The target is an AraC effector-binding domain-containing protein from Bradymonadales.

Target sequence: MKLRIRDAFHLVGFYVTAPLEEISSRVPEANERLLDRLDEVDGRTGEHLLSVSLGIEDGVYTQFVGVEVEADAEPPEGMETLDLPSARWVQFSHHGPVEGIAGSIGTMRQWADENEHPTEHVFVVFHPLDDEGPIELLVRLRQPSP

Starting minibinder: NEEEEEEKRERTILTLEEYAAALQTFVFFEFRRLKRNGVENLPEAKQEVIEKAQAIFRILKNEAEQ

Modelled complex:
Amino acid sequence: MKLRIRDAFHLVGFYVTAPLEEISSRVPEANERLLDRLDEVDGRTGEHLLSVSLGIEDGVYTQFVGVEVEADAEPPEGMETLDLPSARWVQFSHHGPVEGIAGSIGTMRQWADENEHPTEHVFVVFHPLDDEGPIELLVRLRQPSP
Amino acid sequence: NEEEEEEKRERTILTLEEYAAALQTFVFFEFRRLKRNGVENLPEAKQEVIEKAQAIFRILKNEAEQ
Repeated sequence: MKLRIRDAFHLVGFYVTAPLEEISSRVPEANERLLDRLDEVDGRTGEHLLSVSLGIEDGVYTQFVGVEVEADAEPPEGMETLDLPSARWVQFSHHGPVEGIAGSIGTMRQWADENEHPTEHVFVVFHPLDDEGPIELLVRLRQPSP
Repeated sequence: NEEEEEEKRERTILTLEEYAAALQTFVFFEFRRLKRNGVENLPEAKQEVIEKAQAIFRILKNEAEQ
């Protein structure tokens, strides 16, 4: 576990908004659409597919699935953008089996709380595009009030 | 009390989001594995992976909401 300050993220991809029970099909479908058109994404700066969990409101879950791009990149036709502001995050490299990912995120939240850094809902899962390396996890920390 | 119930609901919501992320990751890698292995009936194989993930999520959701 470590605290990390990160500059803003600029993503190109797709929003997915659905009840949690539908997310199991909706997010993988969006991932496949993105991977099929990845060569169309100009200005890509990263080697990961990002899944951004933006929260639940009234039983409806919002995610963004995408890839990192330069700040001024234009999305291809039919793709959307998400900009995440500069923020503080807890970071963890998950090397274990996939079923351990939820436990890792929970541990990241507990570690942050024990270190007096309350977390927000927003978290990011980084999937390596080449199937090599760990699953990187980021949980956003609550920003100080102005 | 009301404060304890609200905290439980918030923790449950977070837990469900984290379960969903794990299952989405499972499906992501299973789809890539199927493609690498040249599965003959790919749409059916993908559907089986989705159904497995949904079944697991229902179990985890029921446990988290107890």

All structures and binding effects here are computed predictions, not measurements.

## Trial 1: Q24N

The binder's Q24 touches target V27 and hydrogen-bonds to target Q63. What happens when Q24N shortens it?

The replacement is predicted to weaken binding. N24 touches target I23 and V27 but loses the hydrogen bond, probably for lack of reach. The starting design remains the parent, which changes only when a variant scores above it.

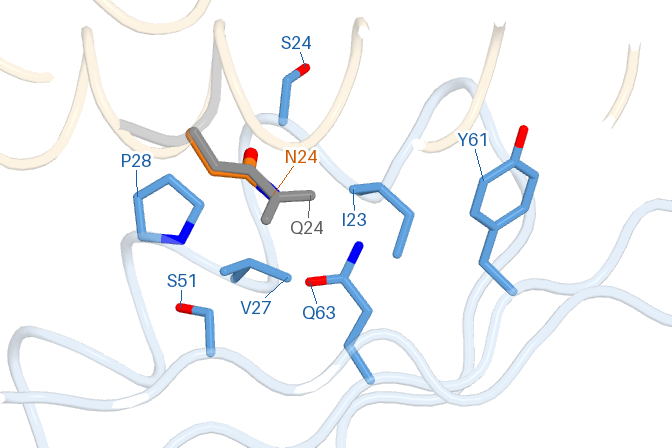
Q24N near target V27 and Q63, with the old side chain gray, the new one orange and target residues blue. Dashes in these pictures mark polar contacts in a single prediction; a bond that most other predictions lack is treated as absent in the text.

## Trial 2: L14K

Binder L14 rests against target R109 and H121. How does a positive charge, L14K, fare there?

It scores above the parent and is carried forward. K14 keeps both contacts and adds a backbone hydrogen bond to target R109, which now forms a salt bridge with binder E17. The benefit may therefore be partly indirect.

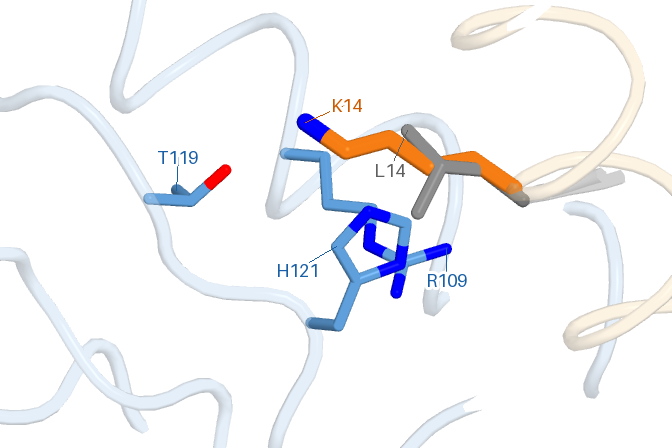
L14K beside target R109, T119 and H121.

## Trial 3: I13V and F57Y

Binder I13 touches target I56, while binder F57 meets target L20 and E21. Do the conservative replacements I13V and F57Y matter?

Together they are predicted to destabilize the complex. Both keep their partners, but binder K14 and E17 lose their bonds to target R109, a possible cause that cannot be assigned to either replacement.

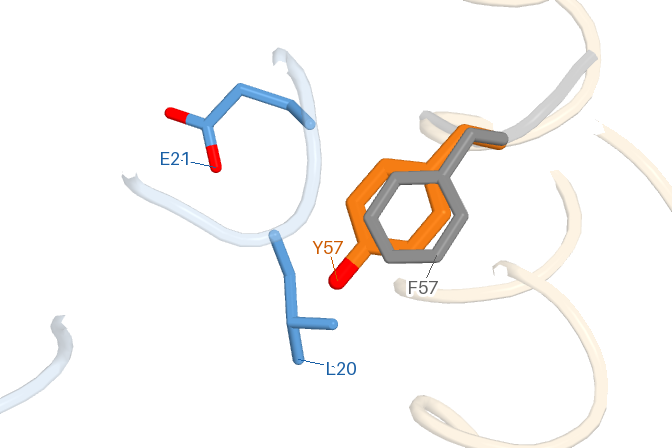
F57Y beside target L20 and E21.

## Trial 4: F26W

Binder F26 only grazes target V98. What does the larger ring of F26W bring?

It is predicted to be harmless, with no clear gain, so the parent stays. W26 still only brushes that valine, suggesting a peripheral position.

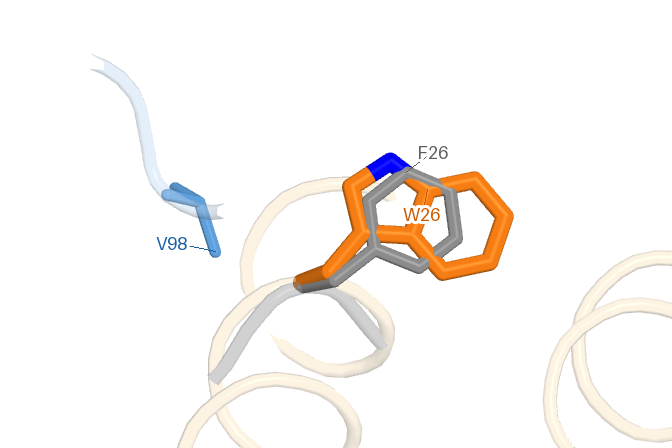
F26W near target V98.

## Trial 5: F28Y and A53E

Binder F28 lies against target P28, N31, L35, L49 and H127, and binder A53 skims target S24. What follows from adding polarity with F28Y and A53E?

The pair scores about level with the parent and is not kept. Y28 trades some packing for a hydrogen bond to the target's P28 backbone, and E53 settles against target S24. Gains and losses may cancel.

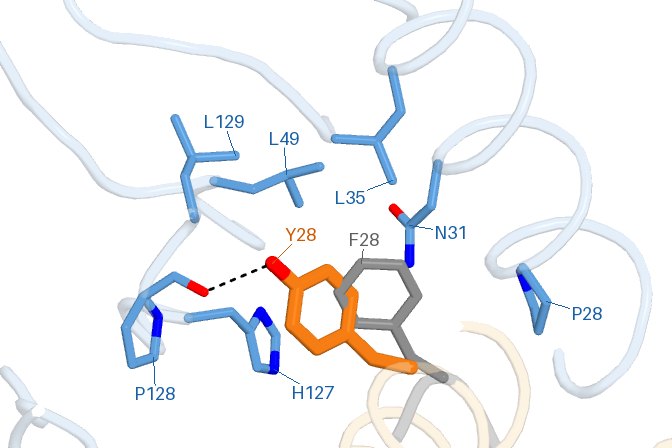
F28Y among target L49, H127 and P128.

## Trial 6: K14L and Q54E

Binder K14 contacts target R109 and H121, while binder Q54 lightly touches target E21, E22, S24 and S25. Where do K14L and Q54E leave the design?

It scores below the parent. L14 still packs and E54 remains marginal, but target R109 loses its backbone hydrogen bond from binder position 14 and its salt bridge with binder E17, which plausibly explains the drop.

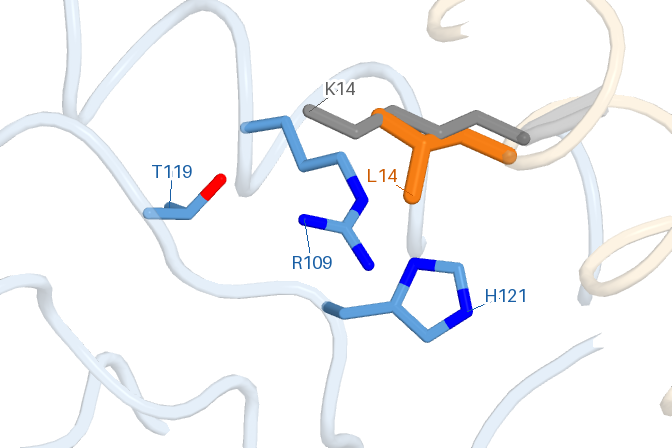
K14L beside target R109, T119 and H121.

## Trial 7: T25G

Binder T25 nestles against target V98, I101 and H127. What if T25G removes its side chain?

This is predicted to weaken binding greatly. G25 scarcely reaches target V98 and H127. Glycine probably leaves a cavity, and its flexibility may also loosen the helix.

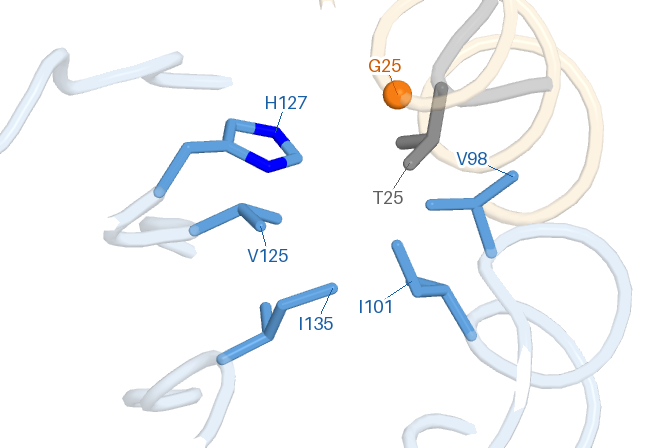
T25G among target V98, I101 and H127.

## Trial 8: I13K and A20T

Binder I13 and A20 touch target I56 and Y61, respectively. How do the more polar I13K and A20T compare?

They are predicted to strengthen binding, and both enter the parent. K13 hydrogen-bonds to the target's I56 backbone and lies against target H121, while T20 retains its tyrosine contact. Lysine's reach may help, though neither replacement is tested alone.

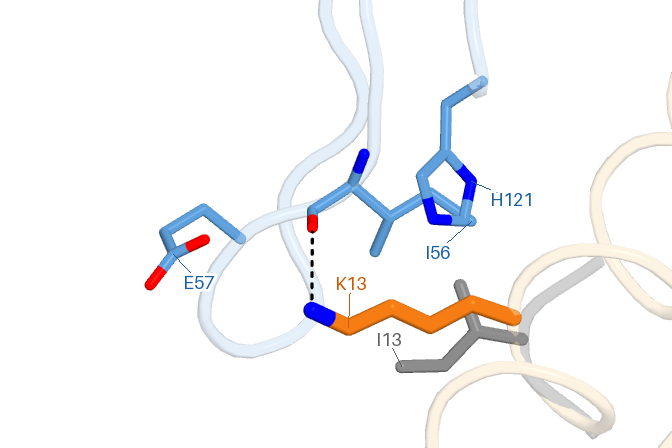
I13K near target I56, E57 and H121.

## Trial 9: E17L

Binder E17 sits among target I56, Y61, H121 and F123, hydrogen-bonding to the histidine and forming a salt bridge with target R109. Does the hydrophobic E17L suit these neighbors?

The variant scores far below the parent. L17 keeps only target I56 and Y61, and the binder shifts. The carboxylate apparently anchors a polar network that leucine cannot join.

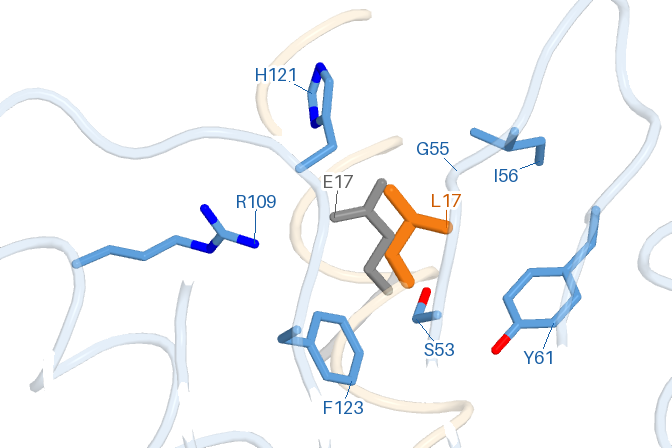
E17L among target I56, Y61, R109 and H121.

## Trial 10: E17I and F28M

Binder E17 links target R109 and H121, and binder F28 contacts target P28, N31, L35 and L49. What about E17I with F28M?

A large destabilization is predicted. I17 touches target I56 and H121 without polar bonds, and M28 meets target N31 and H127. Losing the carboxylate is again a likely cause, with methionine's share unknown.

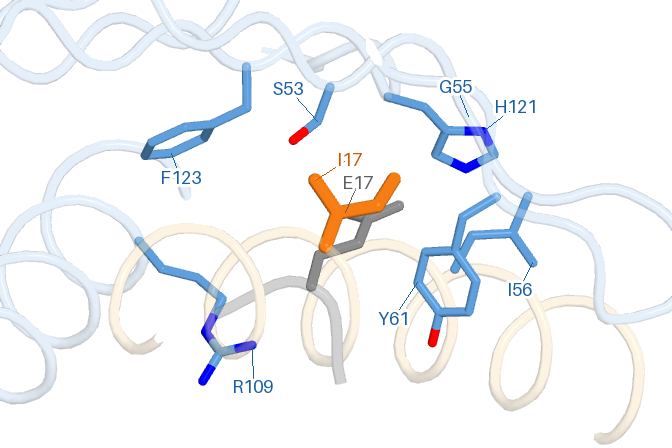
E17I among target I56, R109 and H121.

## Trial 11: E18D and F29L

Binder E18 lies on target A102 and I105 and pairs with target R109; binder F29 covers target V98 and I135. What comes of trimming both through E18D and F29L?

The combination is predicted to be very harmful. D18 keeps the salt bridge and L29 finds target H127, but their former packing disappears and the binder moves. Charge alone seems insufficient to hold this region.

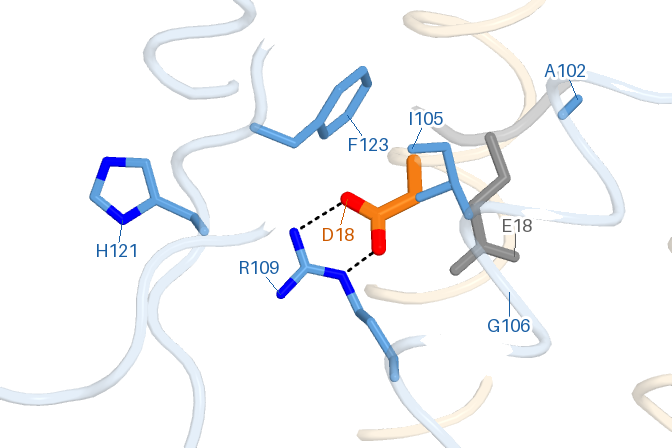
E18D near target A102, I105 and R109.

## Trial 12: E17D and Q24T

Binder E17 bonds to target R109 and H121, and binder Q24 to target S51 and Q63. How do E17D and Q24T, shorter but still polar, perform?

They score far below the parent. Both retain some packing, but all those bonds vanish, suggesting that length matters alongside polarity.

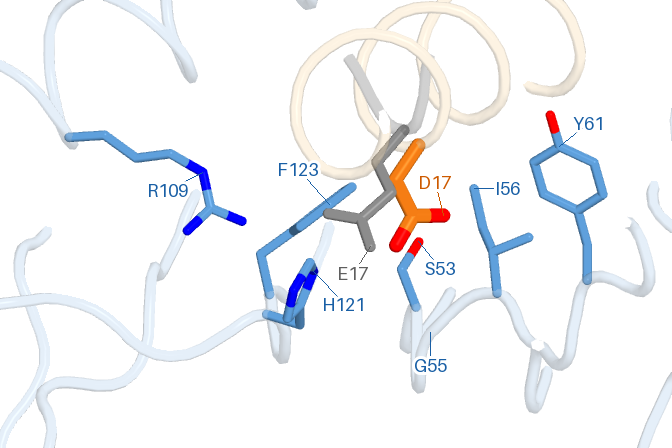
E17D among target I56, R109, H121 and F123.

## Trial 13: K14L

In the current parent, binder K14 touches target H121 and hydrogen-bonds to target T119 and, through its backbone, R109. What does K14L do alone?

It is predicted to weaken binding sharply. L14 retains only the histidine contact, the binder repositions, and its K13 loses hold. The drop exceeds that in trial 6, perhaps because the neighboring lysines now support one arrangement.

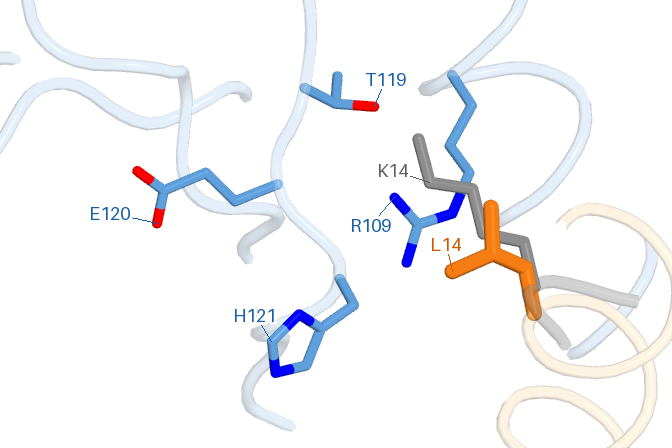
K14L near target R109, T119, E120 and H121.

## Trial 14: L16F and Q24F

Binder L16 grazes target L20 and I56, while binder Q24 hydrogen-bonds to target S51 and Q63. Are the aromatic L16F and Q24F a good trade?

They are predicted to destabilize the complex substantially. F16 packs against target L20, and F24 against target V27, N31, S51 and V65, adding a backbone hydrogen bond to the asparagine. These gains may not repay glutamine's lost bonds.

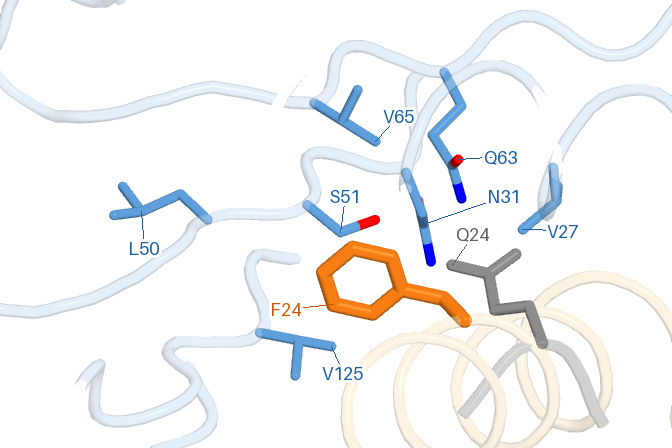
Q24F among target N31, S51, Q63 and V65.

## Trial 15: L23N and R32E

Binder L23 brushes target S24; binder R32 bonds to the target's L129 backbone and pairs with its D131. What results from L23N and R32E?

Predicted binding weakens greatly. N23 gains a hydrogen bond to target S24, but E32 has no lasting contact. Repulsion from the target's aspartate is a likely contributor.

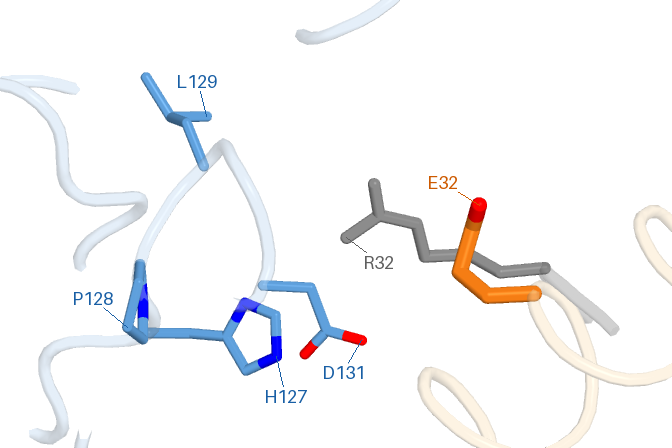
R32E near target L129 and D131.

## Trial 16: L16I

Binder L16 hardly reaches target L20 and I56. Does moving its branch point with L16I make a difference?

Predicted binding is essentially unchanged, and the parent stands. I16 sits more firmly against target L20, a contact that seems to count for little.

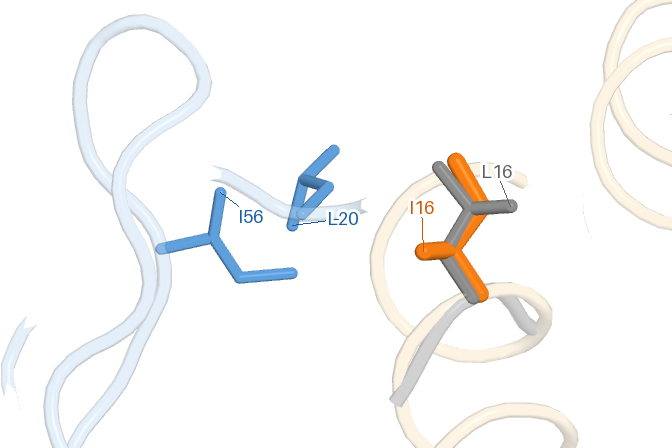
L16I near target L20 and I56.

## Trial 17: K13A and K14Y

Binder K13 bonds to the target's I56 backbone, and binder K14 to target R109 and T119. What happens with K13A and K14Y?

The design scores far below the parent. A13 makes little contact, Y14 hydrogen-bonds to target H121, and the binder shifts. Binder E17 loses its bonds to target R109 and H121, suggesting that the wider network unravels.

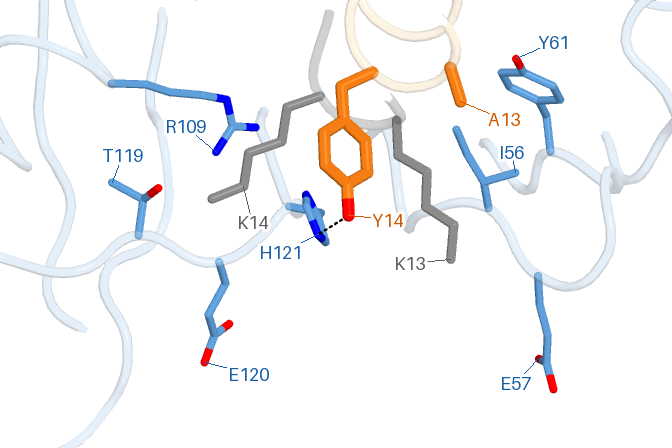
K14Y and K13A near target I56, R109, T119 and H121.

## Trial 18: E18Q

Binder E18 touches target A102 and I105 and forms a salt bridge with target R109. How much does removing its charge through E18Q matter?

The replacement is predicted to be harmless, though it is not adopted. Q18 preserves the packing and hydrogen-bonds to the arginine, so reach and polarity appear sufficient.

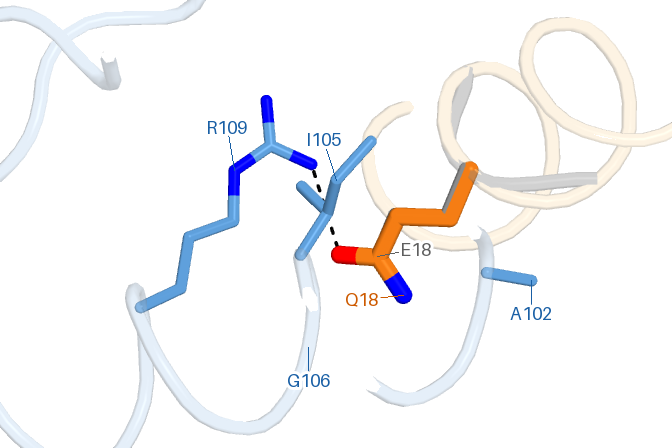
E18Q beside target A102, I105 and R109.

## Trial 19: E17D

Binder E17 bonds to target R109 and H121. What does E17D, with the same charge and one less methylene, do alone?

It is predicted to be very harmful. D17 keeps the histidine hydrogen bond but loses the salt bridge, and binder E10 and K13 also lose contacts. Aspartate is probably too short to span this site.

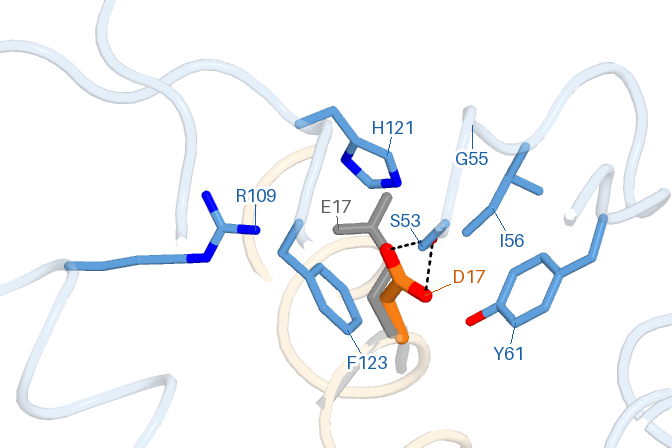
E17D among target Y61, R109, H121 and F123.

## What the target wants

The best design comes from trial 8, carries I13K, L14K and A20T, and scores far above the start.

Final sequence: NEEEEEEKRERTKKTLEEYTAALQTFVFFEFRRLKRNGVENLPEAKQEVIEKAQAIFRILKNEAEQ

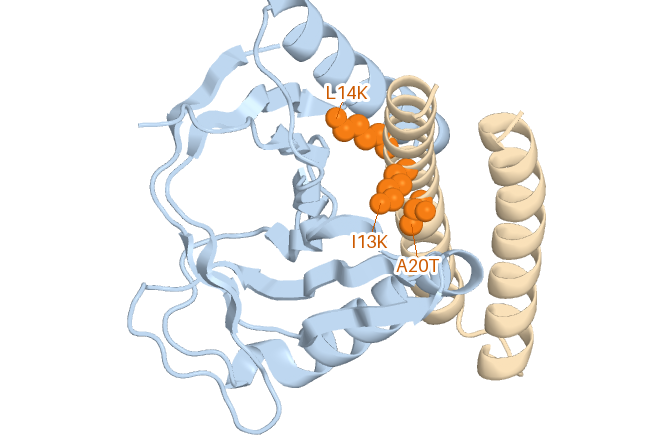
The final complex, with the target pale blue, the binder pale orange and side chains changed from the start as orange spheres.

The predictions favor an interface carried mainly by the binder's first helix. At one end, they favor lysines at binder positions 13 and 14 and glutamate at 17, engaging target I56, R109, T119 and H121. Binder position 18 accepts glutamate or glutamine, and T25 supplies packing against target V98 and I101.

Paired replacements suggest, less directly, keeping binder Q24 for target S51 and Q63, binder F29 for target V98 and I135, and binder R32 opposite target D131. Binder positions 16 and 26 tolerate similar hydrophobic side chains.

The predictions argue against shortening binder E17 or Q24, exchanging their polar groups for hydrophobic bulk, restoring leucine at 14, placing glycine at 25 and, probably, reversing the charge at 32.